Antibody variants against a bacterial ferredoxin

The target, bacterial ferredoxin (residues unprefixed): MTYVIAEPCIGVKDGACIDVCPVDCIYTTPEADQMFINPDECIDCAACEPVCPVAAIFAEDQVPAKWEAFKAKNREFFIGKDLNALKEATRLAPKKLKA

The starting Fv (heavy chain H:, light chain L:, each numbered sequentially): VH: QVQLVQSGAEVKKPGSSVKVSCKASGGSFSRSIINWVRQAPGQGLEWMGGIVIYRDHTNYAQKFQGRVTITADKSTSTAYMELSSLRSEDTAVYYCARNDYRRERRGNGLFVWGQGTTVTVSS VL: QSVLTQPPSASGTPGQRVTISCSGSSSNIGRYRVNWYQQLPGTAPKLLIYDNNKRPSGVPDRFSGSKSGTSASLAISGLQSEDEADYYCAALDPKTQGTVFGGGIKLTVL

Co-folded model of the target and the binder:
Amino acid sequence: MTYVIAEPCIGVKDGACIDVCPVDCIYTTPEADQMFINPDECIDCAACEPVCPVAAIFAEDQVPAKWEAFKAKNREFFIGKDLNALKEATRLAPKKLKA
Amino acid sequence: QVQLVQSGAEVKKPGSSVKVSCKASGGSFSRSIINWVRQAPGQGLEWMGGIVIYRDHTNYAQKFQGRVTITADKSTSTAYMELSSLRSEDTAVYYCARNDYRRERRGNGLFVWGQGTTVTVSS
Amino acid sequence: QSVLTQPPSASGTPGQRVTISCSGSSSNIGRYRVNWYQQLPGTAPKLLIYDNNKRPSGVPDRFSGSKSGTSASLAISGLQSEDEADYYCAALDPKTQGTVFGGGIKLTVL
């Protein structure tokens, strides 16, 4: 089981979720439109969900039907990517795009 | 095997402070969330706060905001909870507890508990 | 004042099935996973059920958990005398900004 970052994150990328993730499994890039949770690293602690200012984060089994496609979007983001490079990109990516 | 070992019992006067330690062994300390839970005599469990070790990020129950400080020392794998301005109502057993970060035991359940530290506040 | 409500006590006889309830709200149990803790007299709490219905290693399969809407249940089948303990439900509640525990329920085995 994992957590999923859905549509409300698009264009916002606040970053509070990164600050509370004990396994550092939340990533983005300067080009990406949202933050992404790596389902292979996530430990299902739920710490990221309540800190999101736009309520964009859901347990996988609680993702609203209108946002079902975000399950795949989060997983597919990591295909073919080097996680070390993604950590650096995440550090460099602009955050809090809408205050 | 992950263990949490807490500091010993303390007797304190009202108005003073207490600092309880929680030393972790086994597993990755930096990849955990350490929670503090207390239990007054004959009462239920009460969550006080927690710390996300990797980010040094704290969250406190509203009831204790301003009186509790939770810290961690990664070099010694030890978390601390300090409660100030003690009152007789703060007499309780204080537990530290943590999640299990192993992938096959995921979730936010508190899989590992310390033995508890009795703090008695009396004049 | 607990935002998760449990009856103060329950009882059963050896071999019977008992169900222990936990009532919350849409802001806690309705959104977040429920954990259950067992506390034997004079001991630290022990995780009994996590993630609504999963058992840690070493917990017998006669313990089961479920969740429906804003309520959760712990069921104990084949009740044994060693099941006499206090039981707490727990969940995240963003309104209190952390974990909340139910008030606890004392289970007596008669």

All structures and binding effects described here are computed predictions, not measurements.

1. Does H:R55Y bind better or worse than the starting design? Prediction: worse. In CDR-H2, the arginine forms a salt bridge with D24, hydrogen-bonds to the I18 backbone and lies against I18 and D19. The mutant cannot be placed reliably on the target, but losing a positive charge beside these aspartates is a plausible cause.

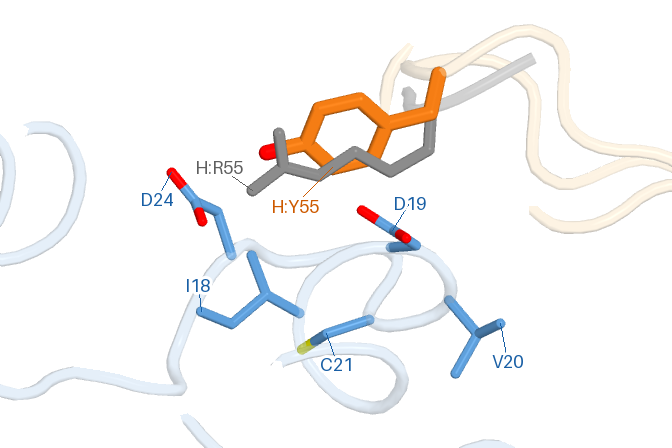
H:R55Y overlaid on the earlier pose near I18, D19 and D24, with the old side chain gray, the new one orange and target residues blue. Throughout, dashed lines are the polar contacts of just the one model drawn; the discussion ignores those that don't recur across predictions.

2. Are H:R31L and H:N108W together likely to strengthen binding? Prediction: no, they probably weaken it. H:R31 in CDR-H1 touches V23 and hydrogen-bonds to its backbone, while H:N108 in CDR-H3 rests against C45. Leucine cannot make that bond and tryptophan may be too bulky, but the pose is uncertain and neither swap can be singled out.

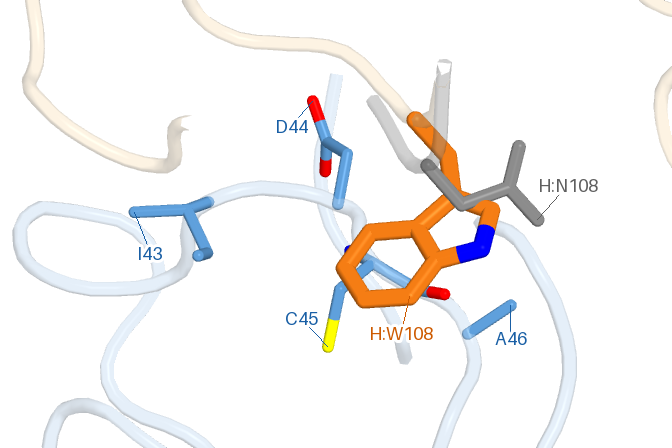
H:N108W overlaid on the earlier pose near I43, D44, C45 and A46.

3. Does H:R55G gain or lose affinity? Prediction: it loses affinity. Glycine removes the side chain that reaches I18, D19 and D24, and no dependable pose emerges. Since both a large and a tiny neutral replacement fall short, arginine's charge and hydrogen bonding probably matter more than size alone.

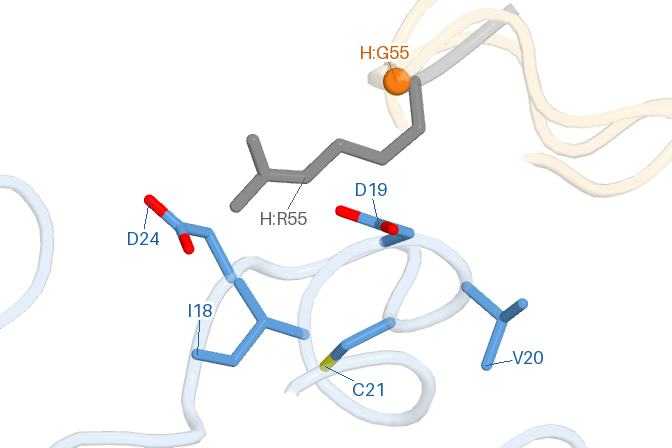
H:R55G with target residues I18, D19 and D24.

4. What do H:I33L and L:R31Y do to binding? Prediction: they impair it. H:I33 in CDR-H1 sits against P22, and L:R31 in CDR-L1 hydrogen-bonds through its backbone to Q62. Altered branching or lost charge could matter, but without a trustworthy pose the cause stays open.

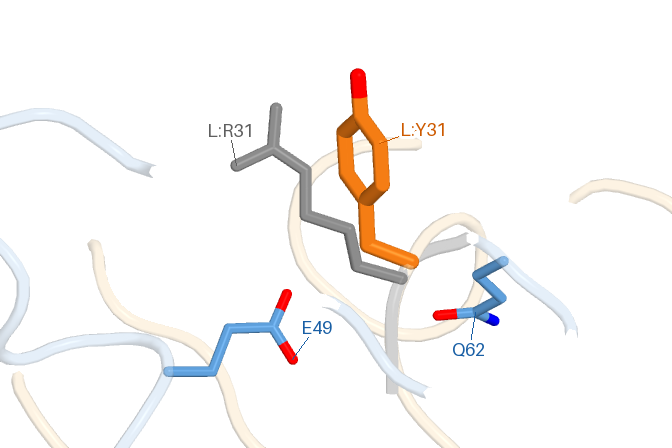
L:R31Y overlaid on the earlier pose near E49 and Q62.

5. Would L:Q97A make the binder better? Prediction: yes, by a wide margin. This CDR-L3 glutamine has no lasting target contact, whereas alanine grazes A47, P50 and V51. H:R55 gains a salt bridge to D19 while losing its I18 hydrogen bond, H:H57 reaches D19, and L:Y32 hydrogen-bonds to E49. A small side chain may let the antibody settle against this nonpolar patch. The mutant becomes the current lead.

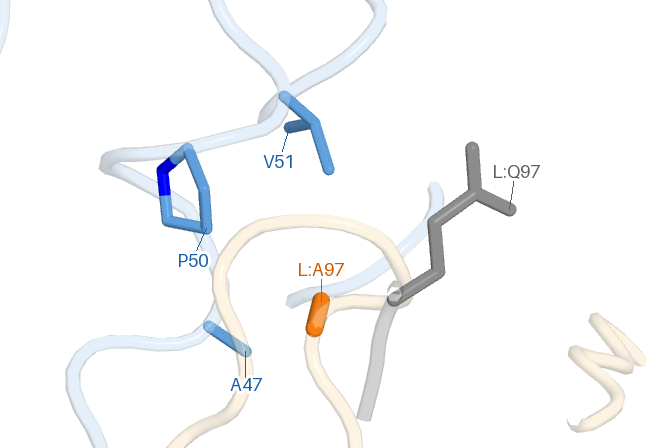
L:Q97A near A47, P50 and V51, with the old binder overlaid on the new pose.

6. How does H:H57F compare with the current lead in affinity? Prediction: it matches closely. In CDR-H2, histidine touches D19, and phenylalanine covers both D19 and V20. H:Y54 gains hydrogen bonds to the I18 and C21 backbones, while L:R33 leaves M1. The added contacts bring no clear benefit, so histidine stays.

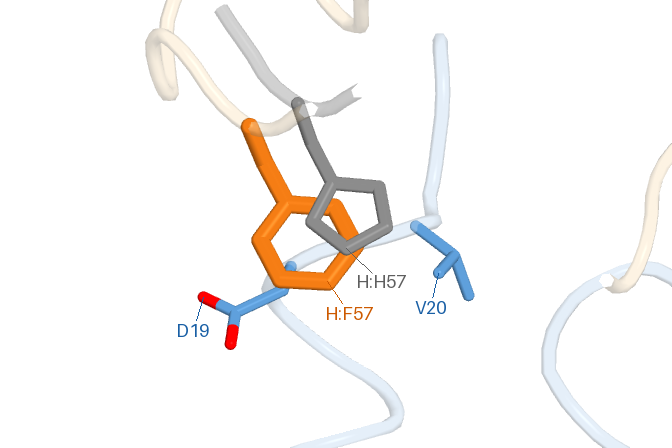
H:H57F with target residues D19 and V20.

7. Is binding better or worse with H:R106H and L:A97Y? Prediction: far worse. H:R106 in CDR-H3 hydrogen-bonds to the M1 and C42 backbones and lies along I43 and D44. Histidine is shorter and mostly neutral, while tyrosine may crowd A47, P50 and V51. Either could hurt, and the mutant has no reliable pose to distinguish them.

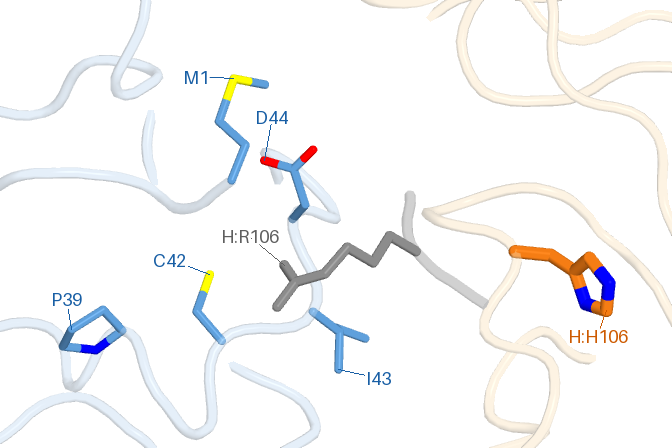
H:R106H overlaid on the earlier pose near M1, C42, I43 and D44.

8. Is H:N99L likely to strengthen binding? Prediction: no, it probably weakens it. This CDR-H3 asparagine only brushes I43, and leucine holds no consistent contact. H:R106 loses its bond to the C42 backbone and L:R33 leaves M1, suggesting that asparagine helps position the loop.

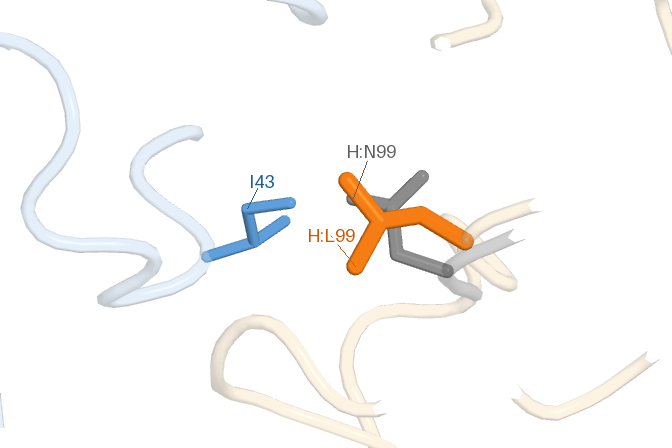
H:N99L with target residue I43.

9. Does L:Y32F gain or lose affinity? Prediction: it loses a great deal. The CDR-L1 tyrosine rests against A46 and E49 and hydrogen-bonds to E49. Phenylalanine lacks only the hydroxyl, so that bond is probably important, although the mutant's own placement is unresolved.

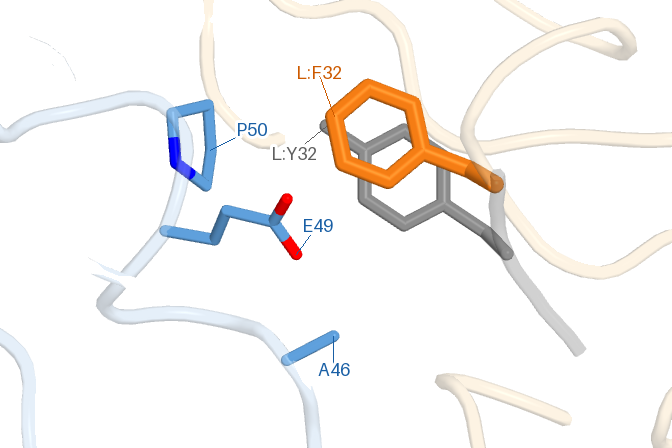
L:Y32F with target residues A46, E49 and P50.

10. What does H:R31I do to binding? Prediction: it impairs it. Isoleucine keeps the V23 contact and removes a positive charge near K87, but gives up the hydrogen bond to the V23 backbone. H:N108 also parts from C45, L:R31 from Q62 and L:L92 from A46. These losses apparently outweigh any relief from repulsion.

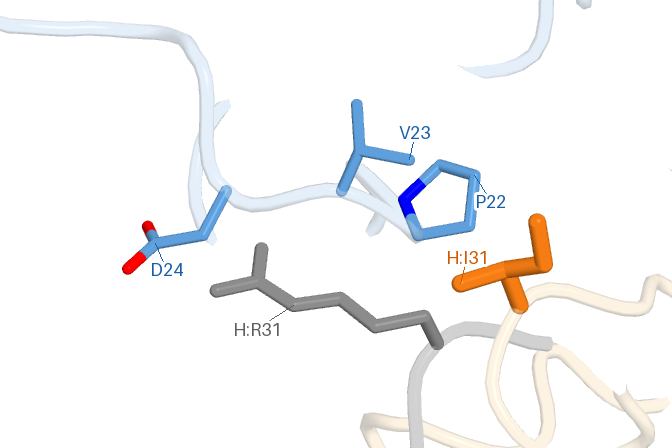
H:R31I with target residues P22, V23 and D24.

11. Would H:D56G make the binder better? Prediction: probably, yes. Neither residue keeps a target contact at this CDR-H2 position, and elsewhere H:R106 loses its C42 bond and L:L92 leaves P50, so contacts do not explain the gain. Glycine might ease the turn, or removing an acid might suit this acidic target. The swap joins L:Q97A in the current lead.

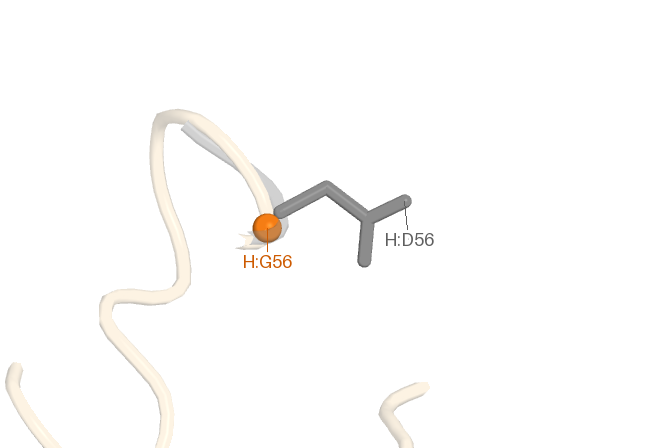
H:D56G, with no target residue close enough to draw.

12. How does the mutant with H:I33T and H:V52I compare with the current lead? Prediction: it outperforms it. Threonine touches P22 more lightly than H:I33 does, while H:I52 in CDR-H2 keeps valine's contacts with V20 and P22. H:Y54 gains contact with P22 and a bond to the C21 backbone, and H:R55 meets I18. Hydrogen bonds from H:R31 to V23 and H:Y54 to D24 disappear, as does packing between H:R106 and D44. The pair may fit better around P22, though neither swap earns separate credit. Both are carried forward.

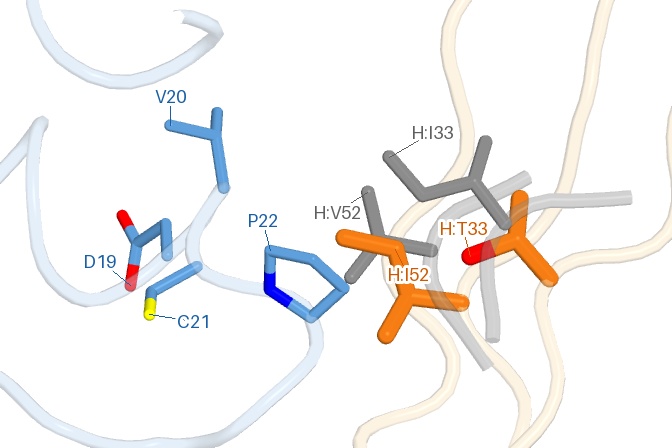
H:V52I and H:I33T with target residues D19, V20, C21 and P22.

13. Does L:P94K bind better or worse than the current lead? Prediction: much worse. Proline in CDR-L3 only skims P50, whereas lysine forms a salt bridge with E49. L:A97 shifts from A47 to P50, and other contacts appear. The gains make the drop hard to explain, but proline's rigid ring may hold the loop in a useful shape.

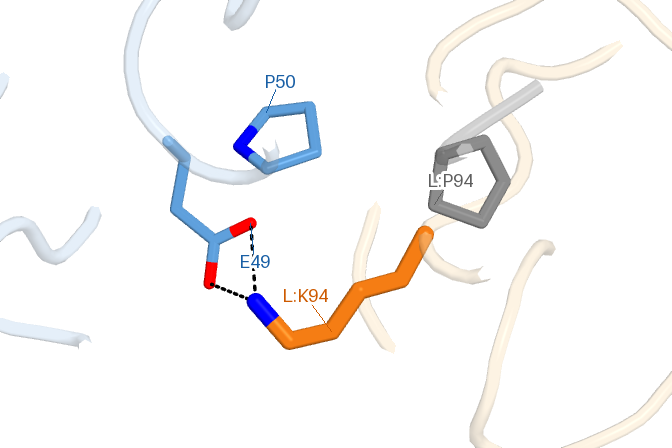
L:P94K with target residues E49 and P50.

14. Is H:G107Y likely to strengthen binding? Prediction: no, it probably weakens it sharply. The CDR-H3 glycine makes a backbone-to-backbone hydrogen bond with I43, while tyrosine finds no stable contact. H:N108 picks up a bond to I43, but H:R103 loses its bond to D40, and H:R106 those to M1 and C42. A side chain here may prevent the loop's close approach.

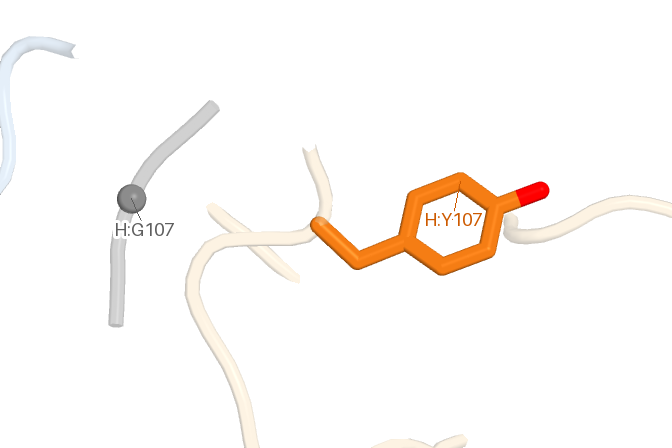
H:G107Y, with the old binder overlaid on the new pose and no target residue near enough to draw.

15. Does combining H:R103Y with H:R106Y gain or lose affinity? Prediction: it loses affinity heavily. In CDR-H3, H:R103 hydrogen-bonds to the D40 and C42 backbones. H:R106 bonds to those of M1 and C42, touches I43 and forms a salt bridge with D44. Neither tyrosine stays in contact, and H:G107 loses its I43 bond. Flexible, positive donors seem to suit this acidic loop better than aromatic rings.

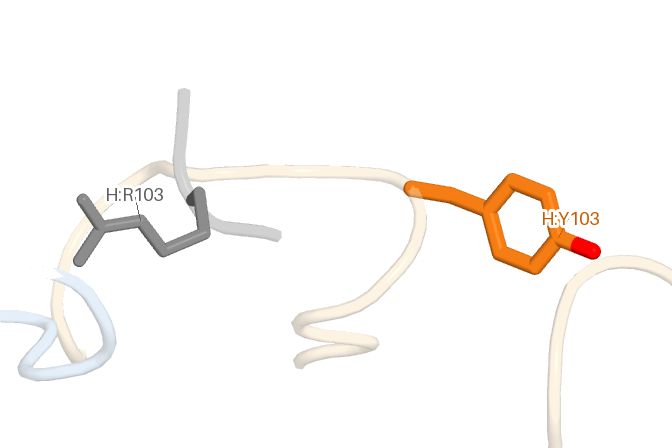
H:R103Y from the paired swap, with the old binder overlaid on the new pose and no target residue in drawing range.

16. What does L:P94V do to binding? Prediction: it impairs it severely. Valine meets P50 more fully than proline does, but L:Y32 loses its E49 hydrogen bond and L:A97 again moves from A47 to P50. With charged and nonpolar replacements both costly, proline's backbone constraint is the likelier explanation.

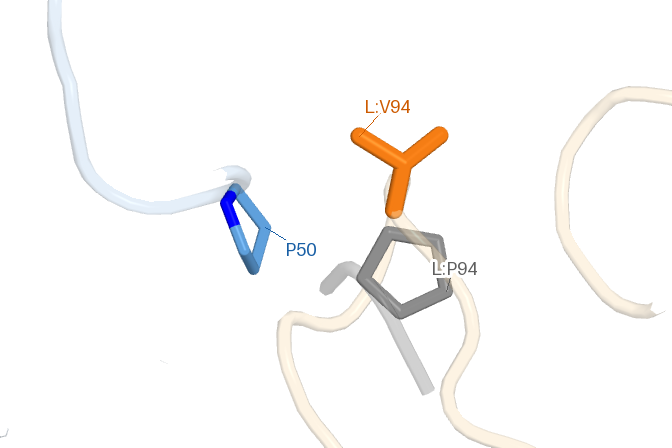
L:P94V with target residue P50.

17. Would H:R103Y alone make the binder better? Prediction: probably not; it looks worse. The bonds to the D40 and C42 backbones vanish, H:R106 loses its D44 salt bridge, and L:D51 ends up near the like-charged D44. The drop is milder than in mutant 15, suggesting that H:R106Y adds its own cost there.

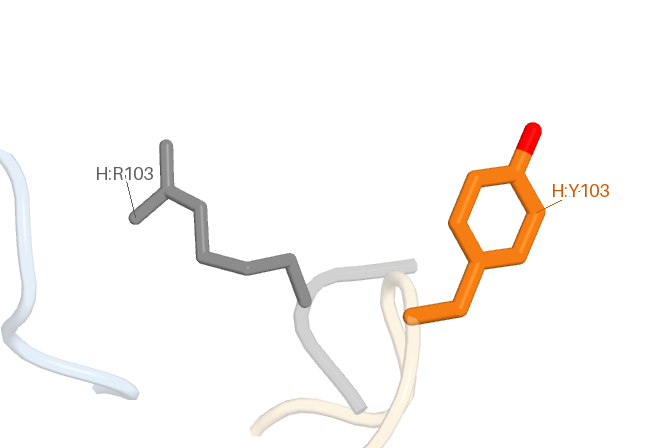
H:R103Y, with the old binder overlaid on the new pose and no target residue near enough to draw.

18. How does H:G107N compare with the current lead in affinity? Prediction: it falls far short. The backbone bond to I43 goes, asparagine makes no persistent contact, and L:D51 approaches D44. Since tyrosine also fares badly, this position probably needs glycine's small size or backbone freedom.

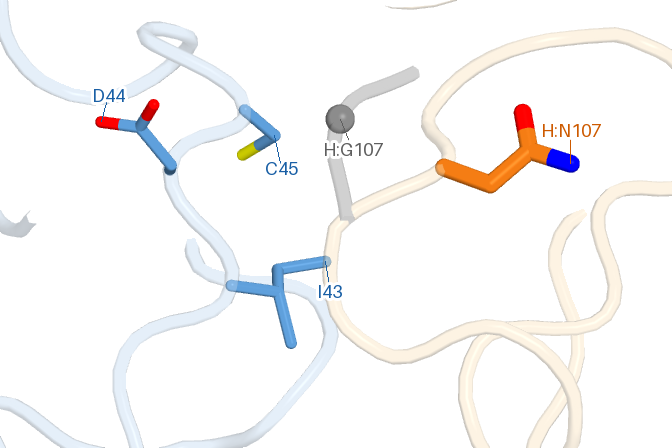
H:G107N with target residues I43, D44 and C45.

The best design overall carries L:Q97A, H:D56G, H:I33T and H:V52I. Its interface is modelled with confidence, and it is predicted to bind far better than the start.

Its sequence: VH: QVQLVQSGAEVKKPGSSVKVSCKASGGSFSRSTINWVRQAPGQGLEWMGGIIIYRGHTNYAQKFQGRVTITADKSTSTAYMELSSLRSEDTAVYYCARNDYRRERRGNGLFVWGQGTTVTVSS VL: QSVLTQPPSASGTPGQRVTISCSGSSSNIGRYRVNWYQQLPGTAPKLLIYDNNKRPSGVPDRFSGSKSGTSASLAISGLQSEDEADYYCAALDPKTAGTVFGGGIKLTVL

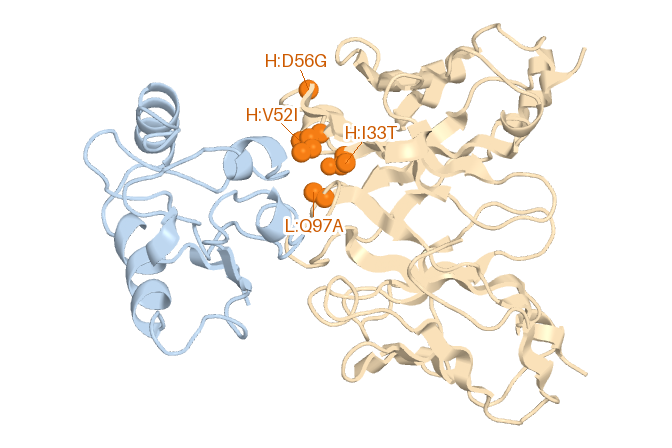
The final complex, with the target pale blue, the binder pale orange and side chains that differ from the start as orange spheres.

Against this ferredoxin, the predictions favor arginines facing the acidic patches: H:R55 at D19 and D24, and H:R103 and H:R106 along the loop from D40 to D44. They also favor H:G107 for its backbone bond to I43 and the hydroxyl of L:Y32 for E49. Nonpolar and aromatic side chains at H:I52, H:Y54 and H:Y101 cover the stretch from V20 to V23, with the smaller H:T33 alongside.

Positions with little direct contact matter too, and the models prefer small L:A97, rigid L:P94, flexible H:G56 and polar H:N99. They argue against replacing the interface arginines with neutral residues, adding a side chain at H:G107, removing the L:Y32 hydroxyl, or trading L:P94 for an extra contact.